Researcher: The target is bacterial thioredoxin: MATIDVTDSTFEATVLKSDKPVLVDFWADWCGPCKQLSPVVEELSDKYEGQMVFAKIDTNANTATPMNYQVMALPTLLVFKDGQVVNQITGATTKAKLVQAIEGSL

The starting nanobody, numbered sequentially along its chain like the target, is: QVQLVESGGGLVQAGGSLRLSCAASGFTFSDSVFHWYRQAPGKEREWVAAINWSSGSTHYADSVKGRFTISRDNAKNTVYLQMNSLKPEDTAVYYCNVWRRIGGWYHLLYWGQGTQVTVSS

Folding the sequences together gives this model.
Amino acid sequence: MATIDVTDSTFEATVLKSDKPVLVDFWADWCGPCKQLSPVVEELSDKYEGQMVFAKIDTNANTATPMNYQVMALPTLLVFKDGQVVNQITGATTKAKLVQAIEGSL
Amino acid sequence: QVQLVESGGGLVQAGGSLRLSCAASGFTFSDSVFHWYRQAPGKEREWVAAINWSSGSTHYADSVKGRFTISRDNAKNTVYLQMNSLKPEDTAVYYCNVWRRIGGWYHLLYWGQGTQVTVSS
Repeated sequence: MATIDVTDSTFEATVLKSDKPVLVDFWADWCGPCKQLSPVVEELSDKYEGQMVFAKIDTNANTATPMNYQVMALPTLLVFKDGQVVNQITGATTKAKLVQAIEGSL
Repeated sequence: QVQLVESGGGLVQAGGSLRLSCAASGFTFSDSVFHWYRQAPGKEREWVAAINWSSGSTHYADSVKGRFTISRDNAKNTVYLQMNSLKPEDTAVYYCNVWRRIGGWYHLLYWGQGTQVTVSS
């Protein structure tokens, strides 16, 4: 399994303090487009294993992190590098756009 | 202007029932997902339930499945949360919010101000 489930309590250690760039997938089970995107993110997590950490956070169970990063649309993907947001993809996206964002953040 | 007004909170004994209402106005409800959240003293806000206005599909947190029912009334532009078999741990301020689908994905539109539910043993 290449994606990591993170929570409000594990976010700092897994995402902010990572030695590698981290892509964070903000999702919810009521969000059809989020569920459609999930397999694509999982595929890319395998492709970029060792170069980027892929995390996902359930916004139903974890409300603080989405608020702290002003996530007001779903799906939203944030890319972190050295503890800072360096890219954001909001809304519907394609595998090609995700690859571009990942490659630009490596 | 978008408004969400919660009501129906109060004091109820354990094992009892209560129905919360979220009256909505100021926007077109199609392609909206309404939610109930709650926040107990000293805890983070937690998601409770969601309903897609158009399809009527519902989603529930595991902690409330089988006890709570989210529903809507088209004529009154109102979302309800029917809470049965209440427990002291259900004590919280209950909030509704709405997400609207625009361009194929969801945007948070508005939070209500909340209504207090207190369940005594």

Modeller: All structures and outcomes here come from computational predictions of the binding interface, not from measurements.

Researcher: The first step is H35F, in the binder's CDR1. What happens?

Modeller: Predicted binding is weaker. His35 rests against the target's Trp30, but with phenylalanine there is no reliable pose from which to read new contacts. A slightly larger ring without histidine's polar nitrogens may suit this spot less well.

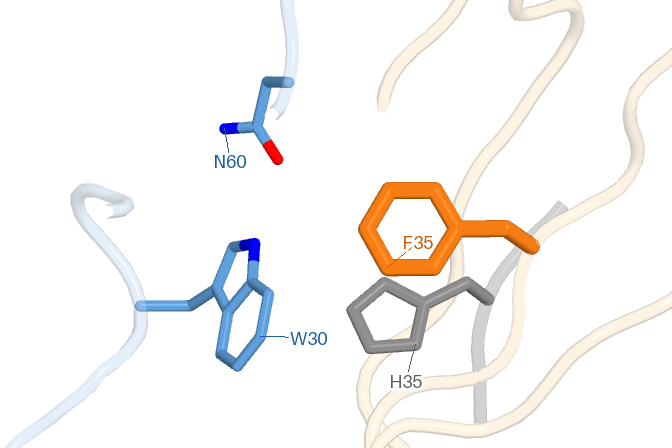
H35F is shown with the old side chain in gray, the new one in orange, and target residues Trp30 and Asn60 in blue. These views use one predicted model apiece and draw its polar contacts as dashes; only those that persist from model to model count as bonds in the text.

Researcher: Back on the starting design, what about L108F in CDR3?

Modeller: It is predicted to impair binding. Like leucine, phenylalanine lies against the target's Met72 and shares a backbone hydrogen bond with it. However, the binder's Tyr106 loses contact with target Pro33, suggesting that the bulkier ring disturbs the neighbouring loop residues.

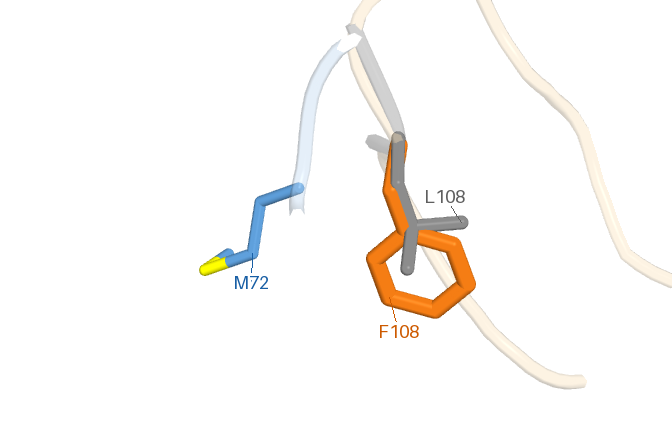
L108F is shown beside the target's Met72.

Researcher: And a small polar residue there, L108T?

Modeller: The modelled interaction gets weaker. The pose is uncertain, so I cannot say whether leucine's contacts with target Met72 carry over. Threonine branches right beside the backbone, which might be awkward where that backbone pairs with the target.

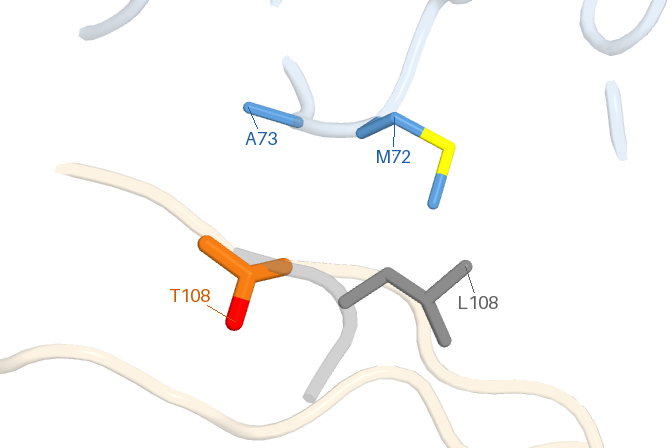
L108T appears with target residues Met72 and Ala73.

Researcher: What does H35Y do?

Modeller: It is predicted to be very harmful. Histidine's contact with target Trp30 gives way to an unreliable model. Tyrosine adds a hydroxyl to phenylalanine's ring and fares worse still, hinting at limited room for a long, rigid side chain.

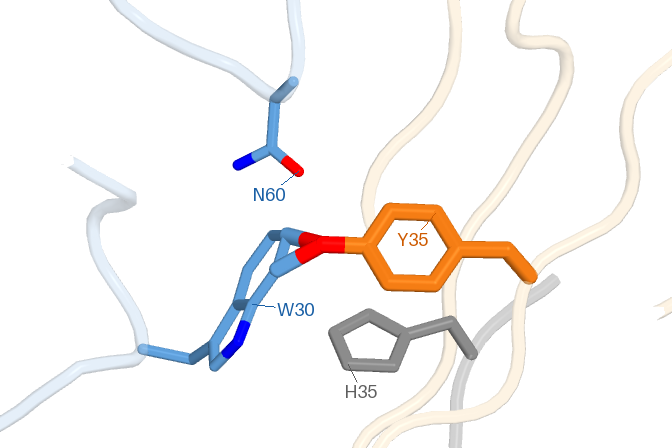
H35Y is drawn with the target's Trp30 and Asn60.

Researcher: How does methionine compare, in H35M?

Modeller: The mutation is predicted to be harmless, with no real gain. Methionine touches target Trp30 as histidine does, perhaps because a flexible chain adapts where a six-membered ring cannot. The starting design remains the running best.

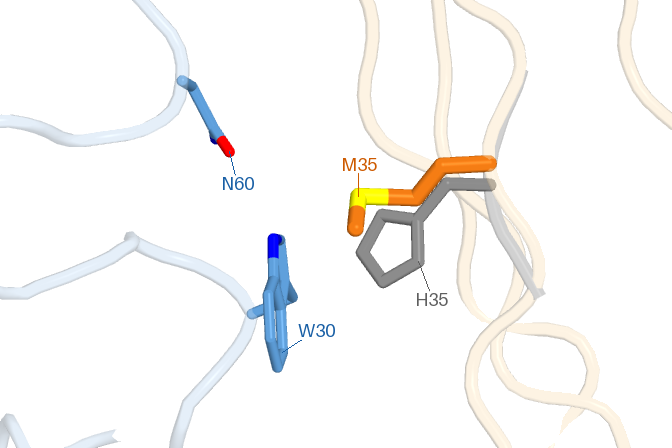
H35M is shown near target residues Trp30 and Asn60.

Researcher: Next is Y106W, in CDR3.

Modeller: That underperforms in silico. Tyr106 nestles against the target's Trp30, Cys31 and Pro33, while its backbone hydrogen-bonds to that of target Leu74. The tryptophan variant cannot be placed with confidence, so a poor fit of the larger ring is only a guess.

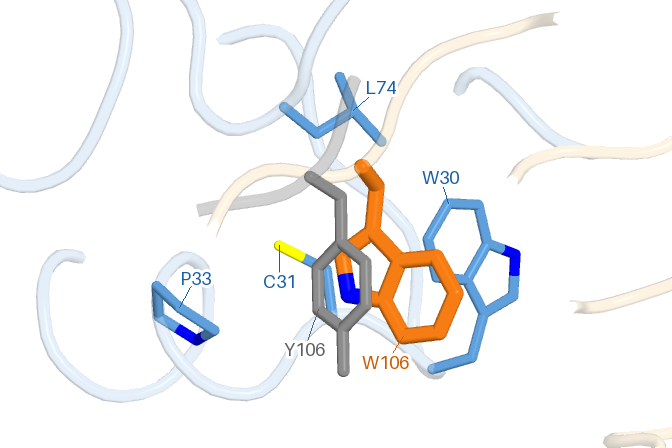
Y106W appears with the target's Trp30, Cys31, Pro33 and Leu74.

Researcher: What comes of L108Y?

Modeller: It is predicted to be harmful. No dependable structure shows what becomes of the contacts with target Met72. Taken with phenylalanine, it suggests that aromatic bulk is unwelcome at binder position 108.

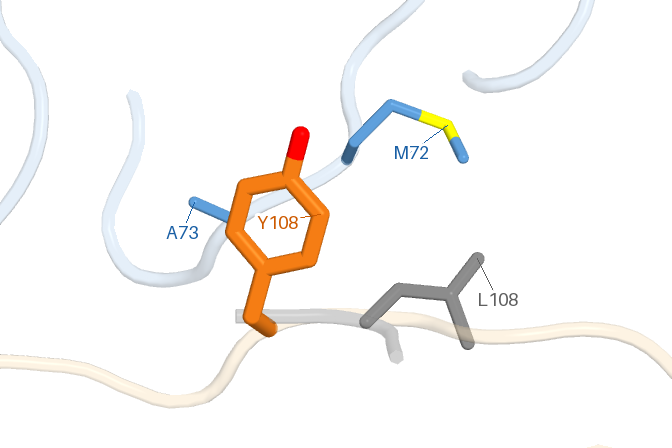
L108Y is drawn beside target residues Met72 and Ala73.

Researcher: And leucine's isomer, L108I?

Modeller: Predicted binding is weaker here too, and the arrangement around target Met72 becomes uncertain. Isoleucine matches leucine in size and greasiness but branches beside the backbone, like threonine. I infer that shape matters more here than hydrophobicity.

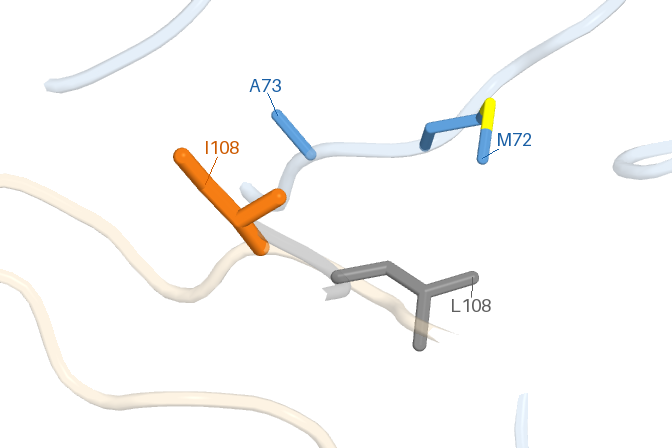
L108I is shown with the target's Met72 and Ala73.

Researcher: Y106F removes just a hydroxyl. What is the effect?

Modeller: It is predicted to impair binding. Phenylalanine only grazes target Pro33, Ala73 and Leu74, without tyrosine's close packing or its backbone hydrogen bond. The hydroxyl may help seat the ring, although the contacts show no hydrogen bond from that group.

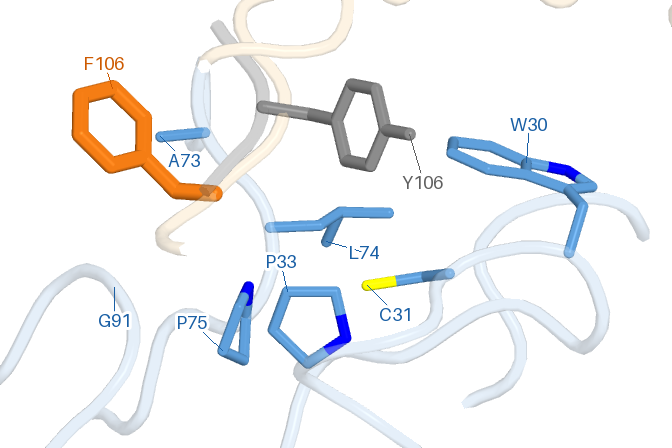
Y106F appears among target residues including Trp30, Cys31, Pro33, Ala73 and Leu74.

Researcher: What about Y106V?

Modeller: The modelled interaction gets weaker, and no trustworthy pose emerges. Valine is probably too short to cover the target's Trp30, Cys31 and Pro33 as tyrosine does. The running best is still the starting design.

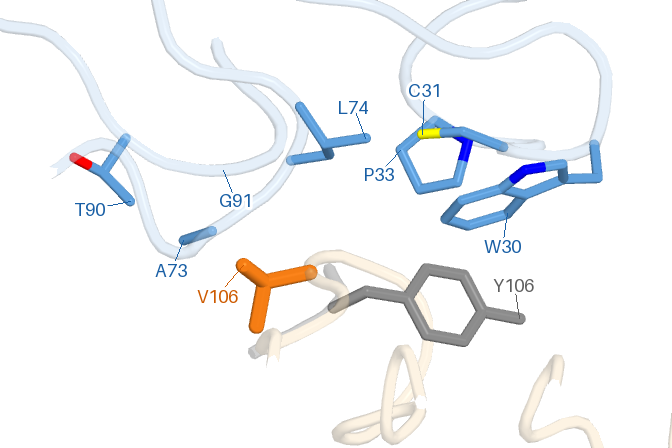
Y106V is drawn with nearby target residues including Trp30, Cys31, Pro33 and Leu74.

Researcher: How does L108N fare?

Modeller: It is predicted to improve binding and becomes the running best. Asparagine keeps both the packing and the backbone hydrogen bond with target Met72, so those contacts do not explain the gain. It branches at the same carbon as leucine, and may preserve the fit while its polar amide better suits the surroundings.

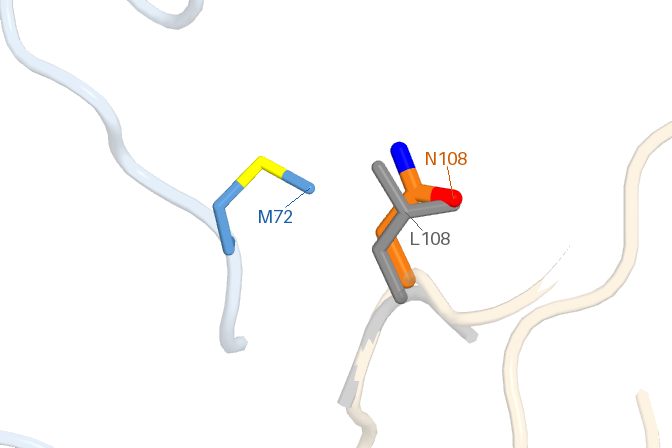
L108N is shown next to the target's Met72.

Researcher: With Asn108 carried forward, what does G104E do in CDR3?

Modeller: Predicted binding is much weaker. Gly104 only brushes target Pro33. Glutamate gains packing against target Ala92, but the binder's Arg101 loses its contact with that proline. The loop may need glycine's flexibility, or the added charge may be poorly accommodated beside these nonpolar residues.

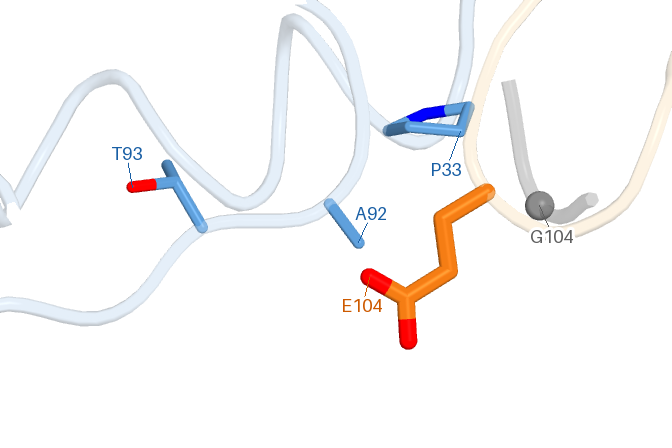
G104E appears with target residues Pro33, Ala92 and Thr93.

Researcher: The next step is Y106A.

Modeller: It underperforms the running best by a wide margin in silico. The new contacts cannot be assigned reliably, but a methyl group presumably cannot replace a ring that spans the target's Trp30, Cys31 and Pro33.

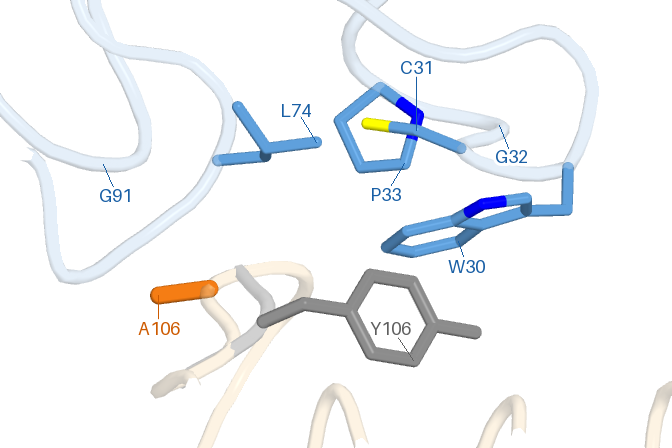
Y106A is drawn with target residues including Trp30, Cys31, Gly32 and Pro33.

Researcher: And Y106W, now in the presence of Asn108?

Modeller: This time the modelled interaction gets much weaker. Tyrosine's packing and its backbone bond to target Leu74 again give way to a doubtful pose. Tryptophan falls short in both backgrounds, so being aromatic appears insufficient.

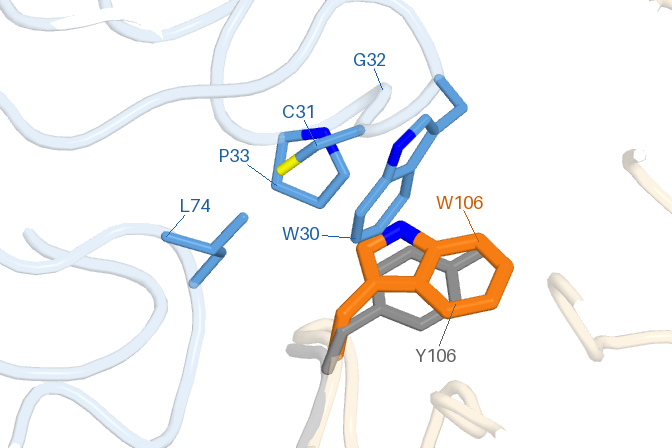
Y106W is shown with the target's Trp30, Cys31, Gly32, Pro33 and Leu74.

Researcher: Moving to CDR2, what happens with H59W?

Modeller: Predicted binding is much stronger, making this the running best. Before the mutation, His59 lies against target Asp29 and Trp30 and hydrogen-bonds to the aspartate. Tryptophan keeps the packing on both but loses the hydrogen bond, and the binder's Glu44 also loses contact with target Ala64. The broader indole ring plausibly covers the Asp29 and Trp30 patch well enough to outweigh those losses.

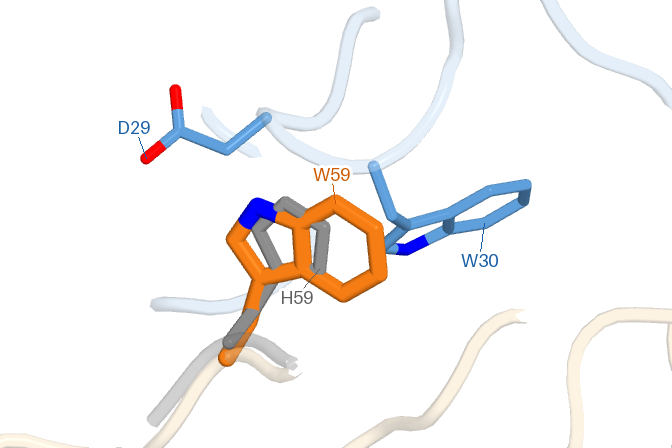
H59W appears beside target residues Asp29 and Trp30.

Researcher: Keeping Trp59 and Asn108, what about W105A in CDR3?

Modeller: It is predicted to be helpful and joins the running best. Trp105 leans on target Gly91 and Ala92, whereas alanine only skims target Leu74 and Gly91. Its neighbours gain, though: the binder's Gly104 forms a backbone hydrogen bond with target Ala92, and the binder's His107 meets target Ala73. Removing the large ring seems to let the loop settle closer.

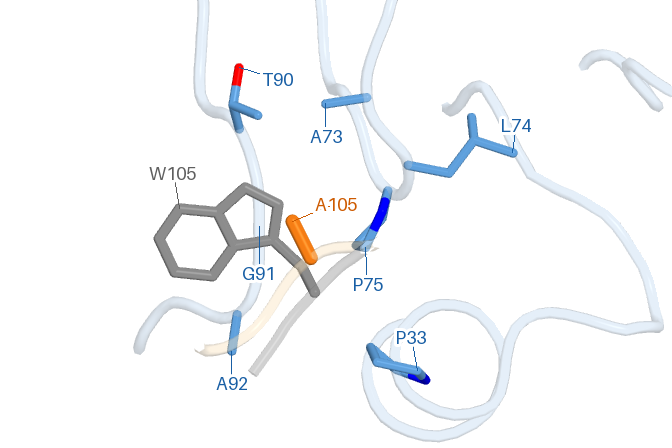
W105A is drawn among target residues including Ala73, Leu74, Gly91 and Ala92.

Researcher: How does H35F behave on top of those three mutations?

Modeller: It is predicted to impair binding, so His35 stays. Phenylalanine now has a defined position against target Trp30, the same partner histidine has. The contacts therefore leave the loss unexplained, though it agrees with the earlier aromatic mutations here.

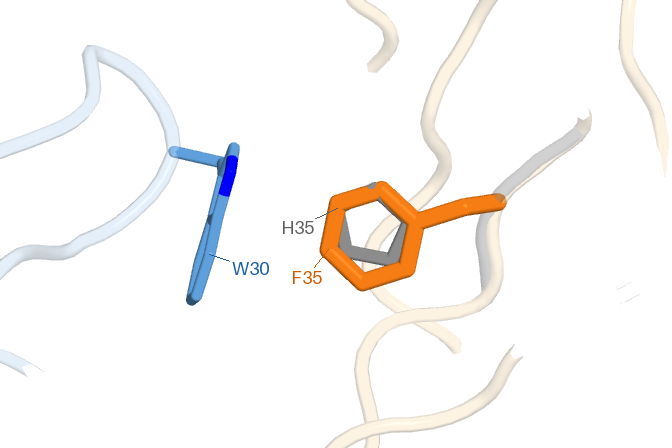
H35F is shown beside the target's Trp30.

Researcher: And Y106T?

Modeller: Predicted binding is far weaker, with no credible pose. Threonine has a hydroxyl, but probably lacks the reach and flat surface that tyrosine presents to the target's Trp30, Cys31 and Pro33.

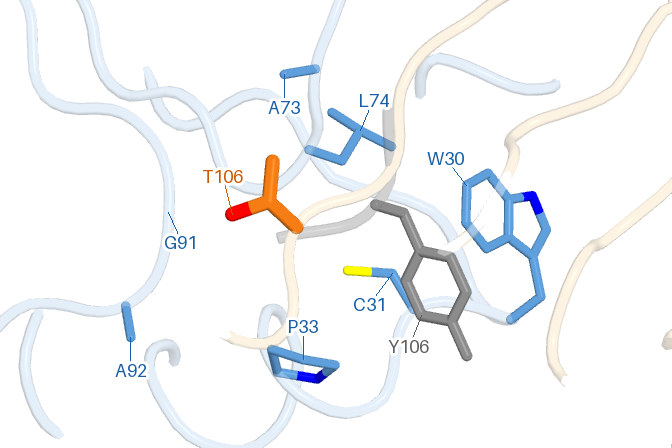
Y106T appears with target residues including Trp30, Cys31, Pro33 and Leu74.

Researcher: Which design is best overall?

Modeller: The one carrying H59W, W105A and L108N. It far outperforms the starting design in silico, and its interface is predicted with confidence. Its sequence is: QVQLVESGGGLVQAGGSLRLSCAASGFTFSDSVFHWYRQAPGKEREWVAAINWSSGSTWYADSVKGRFTISRDNAKNTVYLQMNSLKPEDTAVYYCNVWRRIGGAYHNLYWGQGTQVTVSS

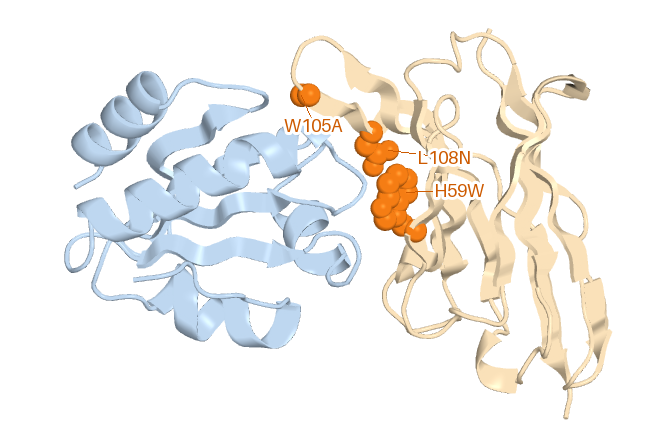
The whole final complex is shown with the target in pale blue, the binder in pale orange, and side chains that differ from the start as orange spheres.

Researcher: What does this target want from a binder?

Modeller: The predictions favor surrounding the target's Trp30 with the binder's Val33, His35, Trp59, Trp99 and Tyr106. They also favor a CDR3 that pairs backbone to backbone with the target's loops: binder Gly104 with target Ala92, Tyr106 with Leu74, and Asn108 with Met72. From the framework, Arg45 and Trp47 add contacts with target Thr63 and Asn60, respectively.

Among the binder side chains tried, they favor a broad tryptophan at 59, histidine or flexible methionine at 35, glycine at 104, a small alanine at 105, tyrosine at 106 and a compact asparagine at 108. They argue against phenylalanine or tyrosine at 35, glutamate at 104, and aromatic rings or branching beside the backbone at 108. Above all, they favor keeping Tyr106, since every replacement tried weakens predicted binding.